A nanobody designed against the sulfur carrier protein ThiS

The target was the sulfur carrier protein ThiS from Actinomycetes.

Target sequence: MTVSSASGSPAAGSPVPIGVTVNGTDHEFADSLTVRELLERLELPCQGVALAVDGAVFPKSRWDEPVGRGWQIDVLTAVQGG

Starting nanobody, numbered sequentially along the chain: EVQLQASGGGLVQAGGSLRLSCAASGSISRIYIAAWYRQSPGKERELVAKSHNGKTYYADSVKGRFTISNDAAKNTVDLQMNSLKPEDTAVYYCNALYLYYDGGDLDAGTVWGQGTQVTVSS

In silico complex, binder last:
């Protein structure tokens, strides 16, 4: 219900938030976003980085797809400690 | 084109031990997630052990008997199987998520090894 159009119960009419983990840390977003936009919002580089989602590769060709609810995202770099 | 080659399977009597090894070939920077699965006839493939960036997971049916490890030079993932039981009889498959360079940028891939048969006789 909402709105301004509307709304009596703004919480009931609000967009469903998208919750994910990134490298073990919880993040929540009010609106749908792509994987590339997620990286930008977290100020992570788009070069030198690979992604896994729920333990499976998420290739760069899919980075313009929307982020899914409950994804466990690993942001991977080749340099580990060095 | 990375490939995993699984080896070390065979026939062993109950109570015995086997060590499975899974070697990656091809140009990779490192393995980030490694896992062993097994499949008995008529059943779905089940996760047996997983190593995820230094953390390990084991199925309840193998805890205390099986140990997953990555070699330090590393393009291998091993599964040490001790105190084997007839119910451990299955085809064992390794799976890895690996990092590699493509055109100077970092990317990731996954790959399954060919199965290796483990048969535990009573």
């Amino acid at each position: 219900m909402t709105v301004s159009s509307a709304s009596g119960s703004p919480a009931a009419g609000s967009p469903v938030p998208i919750g994910v983990t990134v490298n073990g840390t919880d993040h929540e977003f009010a609106d749908s976003l792509t994987v590339r936009e997620l990286l930008e919002r977290l100020e992570l580089p788009c070069q030198g980085v690979a992604l896994a989602v729920d333990g499976a590769v998420f290739p760069k060709s899919r980075w313009d797809e929307p982020v899914g609810r409950g994804w466990q995202i690993d942001v991977l770099t080749a340099v580990q400690g060095g | 084109e990375v490939q995993l080659q699984a080896s070390g399977g065979g026939l062993v009597q109950a109570g015995g031990s086997l060590r499975l090894s899974c070697a990656a070939s091809g140009s990779i920077s490192r393995i980030y997630i490694a896992a062993w699965y097994r499949q008995s006839p008529g059943k779905e493939r089940e996760l047996v052990a997983k190593s995820h960036n230094g953390k390990t997971y084991y199925a309840d049916s193998v805890k205390g008997r099986f140990t997953i490890s990555n070699d330090a030079a590393k393009n291998t993932v091993d599964l040490q199987m001790n105190s084997l039981k007839p119910e451990d009889t299955a085809v064992y498959y390794c799976n890895a998520l690996y990092l590699y360079y493509d055109g100077g940028d970092l990317d990731a891939g996954t790959v399954w090894g060919q199965g290796t048969q483990v048969t535990v006789s009573s």

All structures and changes in binding described here were predicted by computation, and none was measured.

1. The first design put aspartate in place of Leu99 and tyrosine in place of Leu106, both in the nanobody's CDR3. Leu99 had rested on target Leu76, while Leu106 had lain against target Gly48, Val49, Ala50, Thr77 and Ala78 and hydrogen-bonded through its backbone to target Lys60. The pair gave a predicted loss, and the starting sequence remained the working design. No reliable binding geometry emerged. Either a charge or a bulky ring could have disturbed these largely nonpolar contacts.

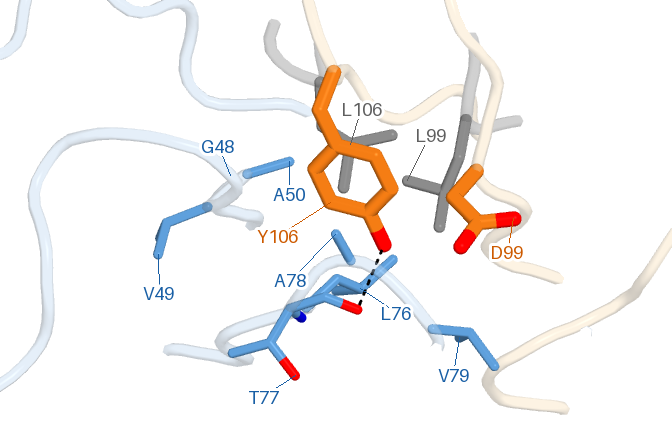
Aspartate in place of Leu99 and tyrosine in place of Leu106 near target Gly48, Val49, Ala50, Leu76 and Ala78, with old side chains gray, new ones orange and target residues blue. In every panel, a dashed line is a polar contact in that particular model; the discussion ignores those that don't recur across predictions.

2. Valine went in place of CDR3 Ala108, which had touched target Val57. This design came out behind in the prediction and was dropped. Its placement on the target was uncertain; possibly valine's branch, right beside the backbone, fitted poorly there.

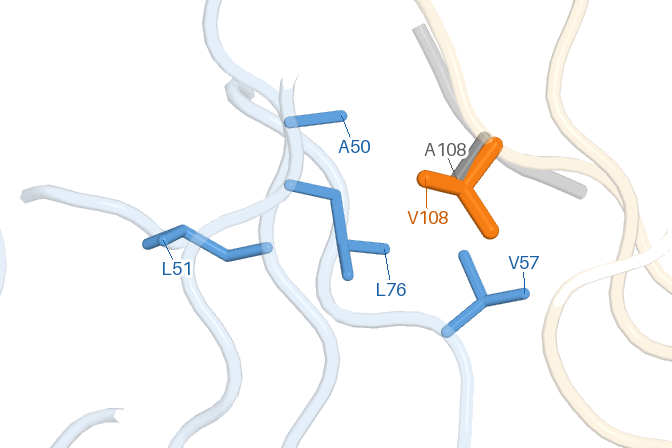
Valine in place of Ala108, with target Ala50, Leu51, Val57 and Leu76.

3. Isoleucine was tried in place of Gly109, a CDR3 residue that had only grazed target Val57. A predicted loss followed, and glycine stayed. The complex could not be modelled with confidence, and so faint an original contact did not explain why.

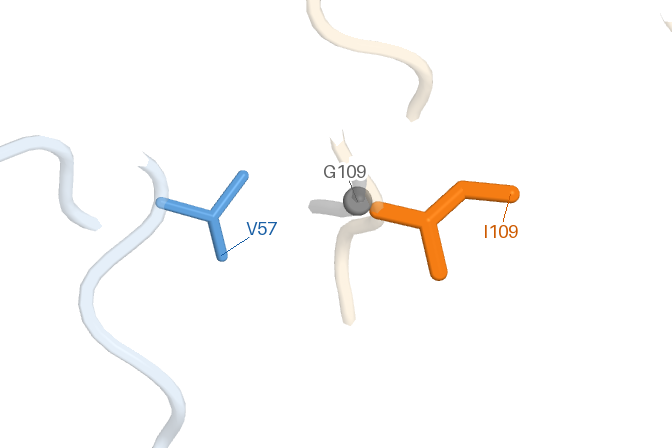
Isoleucine in place of Gly109, beside target Val57.

4. Further along CDR3, serine went in place of Thr110, also in marginal contact with target Val57. The prediction was essentially unchanged, and threonine was kept. Serine brushed the same residue, suggesting that threonine's methyl group contributed little.

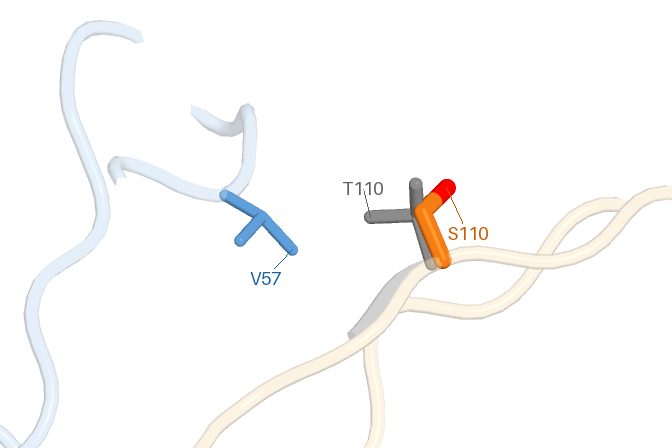
Serine in place of Thr110, beside target Val57.

5. This design combined isoleucine in place of Leu97 with alanine in place of Asp105, both in CDR3. Leu97 had sat against target Ala56 and Val57; Asp105 had made a hydrogen bond to the backbone of target Gly48 and a salt bridge to target Lys60. The combination fell behind in the prediction and was discarded, with no dependable pose to inspect. Alanine could supply neither polar interaction, but the altered branching at position 97 might equally have been responsible.

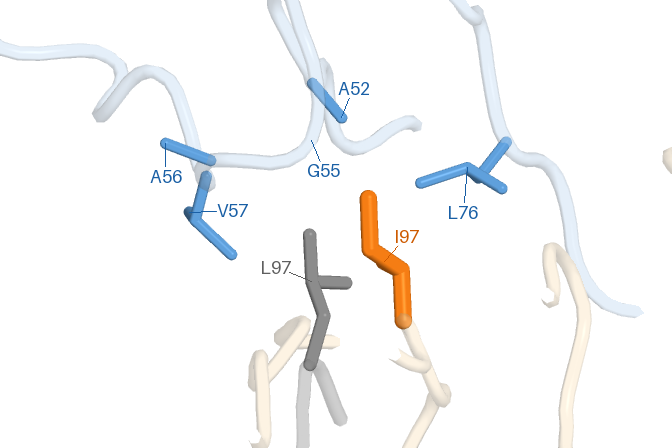
Isoleucine in place of Leu97, with target Gly55, Ala56, Val57 and Leu76.

6. Histidine alone went in place of Leu106, whose side chain had covered target Gly48 to Ala50, Thr77 and Ala78. The result was a predicted loss, so leucine stayed. The binding mode was unresolved, but a flat, polar ring was plausibly a poor match for this patch of small, mostly nonpolar residues.

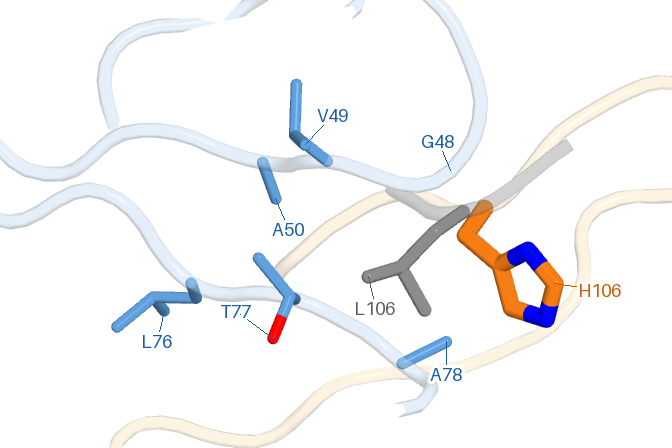
Histidine in place of Leu106, with target Gly48, Val49, Ala50, Thr77 and Ala78.

7. Phenylalanine in place of Leu97 came together with asparagine in place of Asp105. The old residues had contacted target Ala56 and Val57, and target Gly48 and Lys60, respectively. This design came out far behind in the prediction and was set aside. It had no trustworthy placement, and crowding by the ring could not be distinguished from loss of the salt bridge as a cause.

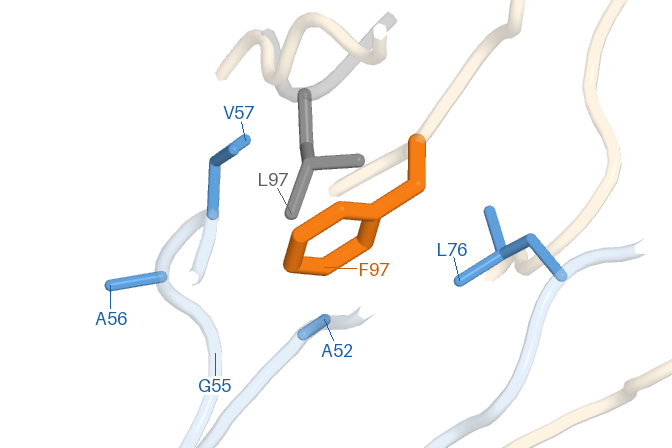
Phenylalanine in place of Leu97, with target Gly55, Ala56, Val57 and Leu76.

8. In CDR1, valine went in place of Ser29, which had scarcely reached target Ala78. The substitution brought a predicted gain and entered the working design. Val29 settled against Ala78, and the neighboring nanobody residue Arg30 acquired a hydrogen bond to that alanine's backbone. A nonpolar side chain probably suited the target's methyl group better than serine's hydroxyl had.

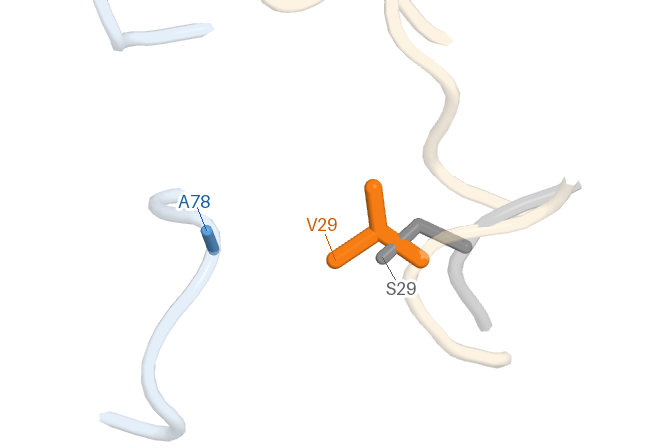
Valine in place of Ser29, beside target Ala78.

9. Leucine was then tried in place of Val29, the new partner of target Ala78. The two designs were about level in the prediction, and valine was retained. Leucine leaned on the same alanine, its extra length apparently finding nothing more to use.

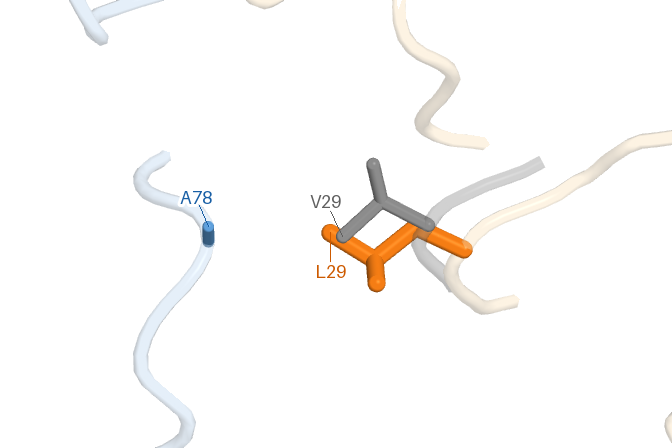
Leucine in place of Val29, beside target Ala78.

10. Valine went in place of Leu106, which in the working design touched target Gly48, Val49, Thr77 and Ala78. Predicted binding hardly moved, and leucine was kept. Val106 preserved the backbone hydrogen bond to target Lys60 but packed only against Gly48. The nanobody's Tyr101 moved onto target Ala78, while its Arg30 lost the bond to that residue. A smaller aliphatic side chain seemed tolerable, perhaps because Tyr101 partly compensated.

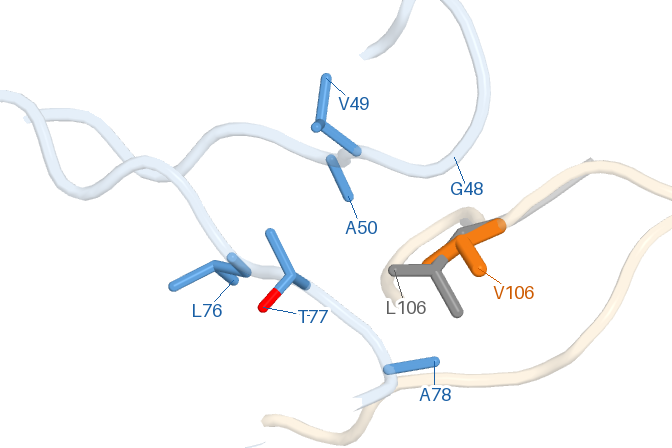
Valine in place of Leu106, with target Gly48, Val49, Thr77 and Ala78.

11. Two CDR3 substitutions followed: tryptophan in place of Asp105 and glutamate in place of Asp107. Asp105 had touched target Gln47 besides bonding to Gly48 and Lys60, whereas Asp107 had only skimmed target Ala50. The pair came out ahead in the prediction, and both were carried forward. Trp105 spread over target Cys46, Gln47 and Lys60, Glu107 lay against Lys60, and the nanobody's Leu106 gained a backbone-to-backbone hydrogen bond with Gln47. The broad indole may have repaid the lost polar bonds while glutamate kept a negative charge near the lysine, though neither substitution was tested alone.

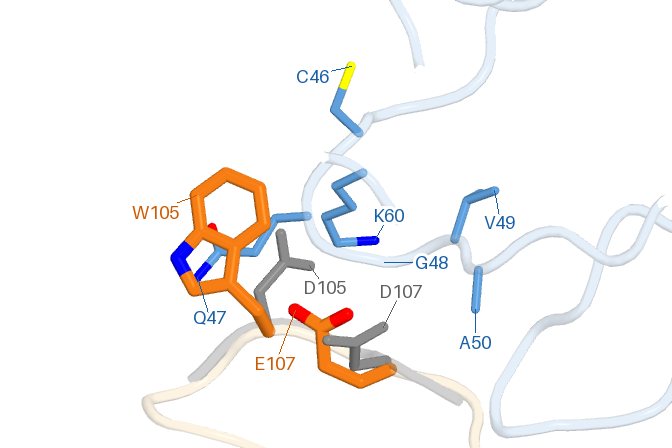
Tryptophan in place of Asp105 and glutamate in place of Asp107, with target Cys46, Gln47, Gly48, Ala50 and Lys60.

12. Methionine in place of Val29 was paired with isoleucine in place of Glu107. The old side chains had rested on target Ala78 and Lys60, respectively. A predicted loss left the working design as it was. Both new residues kept the same partners, so the contacts offered no explanation. Removing the charge near Lys60 or adding methionine's flexibility might have mattered.

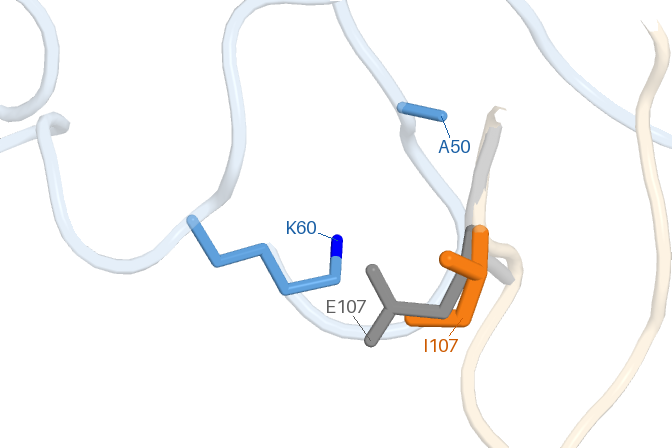
Isoleucine in place of Glu107, with target Ala50 and Lys60.

13. Within CDR3, valine went in place of Tyr101, by then only lightly touching target Ala78, and tyrosine in place of Ala108, next to target Val57. The predicted loss was large, and neither was adopted. No convincing complex was obtained. A rigid ring may have been too bulky at position 108, although the removal of Tyr101 could also have contributed.

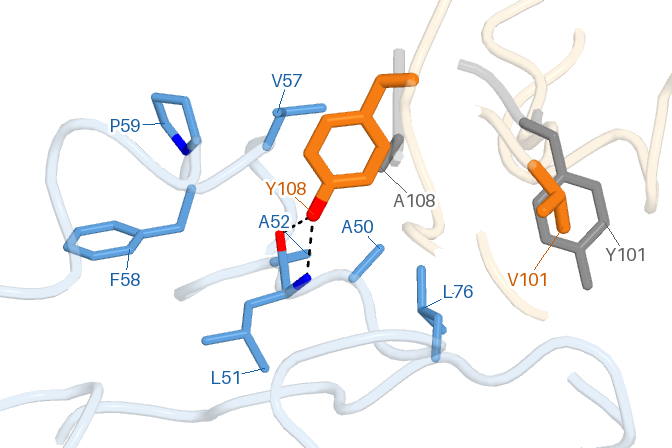
Tyrosine in place of Ala108 and valine in place of Tyr101, with target Ala50, Ala52, Val57, Phe58 and Leu76.

14. Aspartate was tried in place of Gly109, at the fringe of target Val57. It made no appreciable difference to the prediction, and glycine remained. Asp109 grazed Val57 just as lightly. Glycine thus seemed dispensable, and the earlier loss may have reflected isoleucine's particular shape or hydrophobicity.

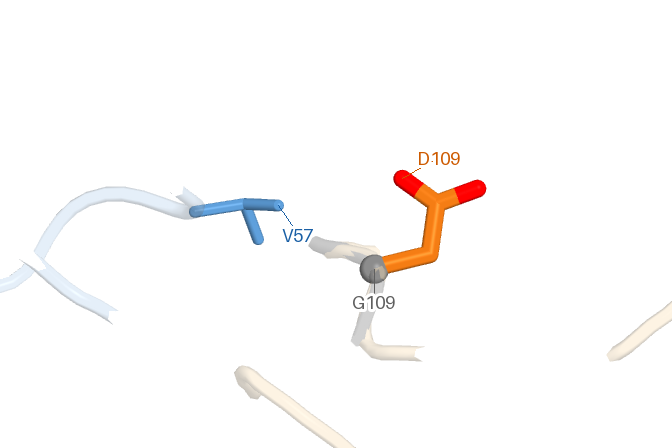
Aspartate in place of Gly109, beside target Val57.

15. Aspartate went in place of Leu106, which now bonded through its backbone to target Gln47 and Lys60 and packed against target Gly48 to Ala50, Thr77 and Ala78. This design ended far behind in the prediction and was dropped. Its pose was unreliable, but burying a carboxylate against that mostly nonpolar surface would likely have been costly.

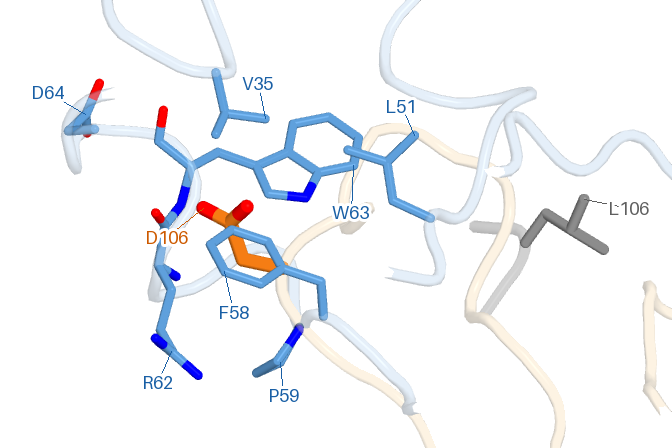
Aspartate in place of Leu106, laid onto the earlier design's pose, with target Leu51, Phe58, Pro59, Arg62 and Trp63.

16. Histidine in place of Leu106 was tried again, this time between Trp105 and Glu107, with leucine holding the target contacts just described. A large predicted loss resulted, and leucine stayed. Again the nanobody could not be placed confidently. Losses with histidine in both settings, and with aspartate, pointed to a preference for an aliphatic side chain.

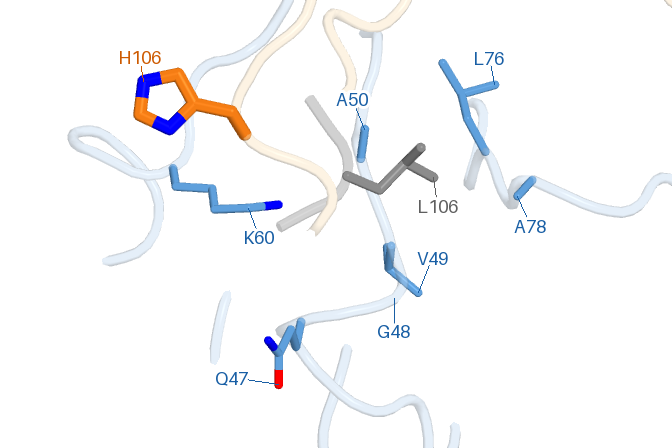
Histidine in place of Leu106, laid onto the earlier design's pose, with target Gln47, Gly48, Val49, Ala50, Lys60 and Ala78.

17. Leucine went in place of Ala108, whose packing partner had been target Val57. The outcome was a predicted gain, and the substitution joined the working design. Leu108 reached target Ala52 and Leu76 as well as Val57, and the nanobody's Tyr32 also came against Ala52. Leucine branches farther from the backbone than valine and is more pliable than tyrosine, which probably let it fill this hydrophobic patch.

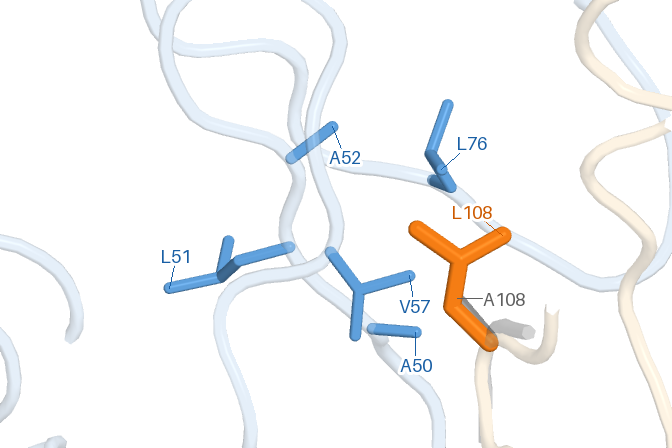
Leucine in place of Ala108, with target Ala52, Val57 and Leu76.

The best design overall carried Val29, Trp105, Glu107 and Leu108. It came out far ahead of the starting nanobody in the prediction, with a confidently modelled interface.

Final sequence: EVQLQASGGGLVQAGGSLRLSCAASGSIVRIYIAAWYRQSPGKERELVAKSHNGKTYYADSVKGRFTISNDAAKNTVDLQMNSLKPEDTAVYYCNALYLYYDGGWLELGTVWGQGTQVTVSS

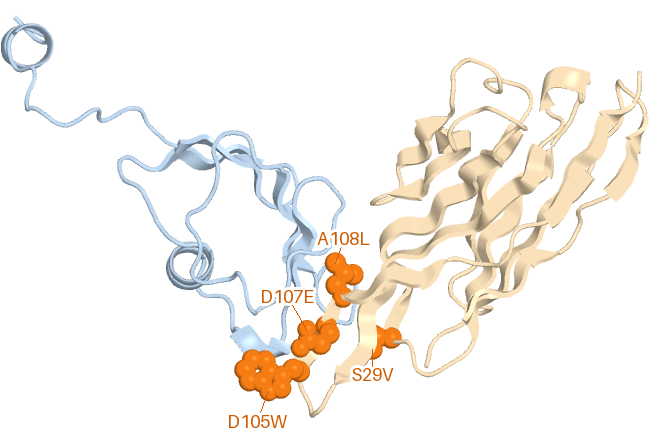
The whole final complex, with the target pale blue, the nanobody pale orange and side chains that differ from the start as orange spheres.

The predictions favored well-fitted aliphatic side chains on the target's nonpolar surface: leucine at nanobody position 108 against target Ala52, Val57 and Leu76, leucine or valine at 106 by target Gly48, and valine or leucine at 29 on target Ala78. Around target Cys46, Gln47 and Lys60 they favored Trp105 and Glu107 as a pair, flanking the backbone hydrogen bonds of position 106.

Other contacts in the final model came from the nanobody's Leu97 on target Ala56 and Val57, Leu99 on target Leu76 and Ile33 on target Gly55. Its Tyr32, His52 and Asn53 hydrogen-bonded to target Asp74, and its Arg30 to the backbone of target Thr77 and Ala78. None of these positions was varied alone, so their requirements remained uncertain, though every design altering Leu97 or Leu99 fell behind.

The predictions disfavored histidine or aspartate at 106, valine at 108 and isoleucine at 109, with weaker evidence, from paired substitutions, against tyrosine at 106 or 108. Little was gained at the peripheral positions 109 and 110; what the models favored was fuller packing on the target with the backbone hydrogen bonds at position 106 preserved.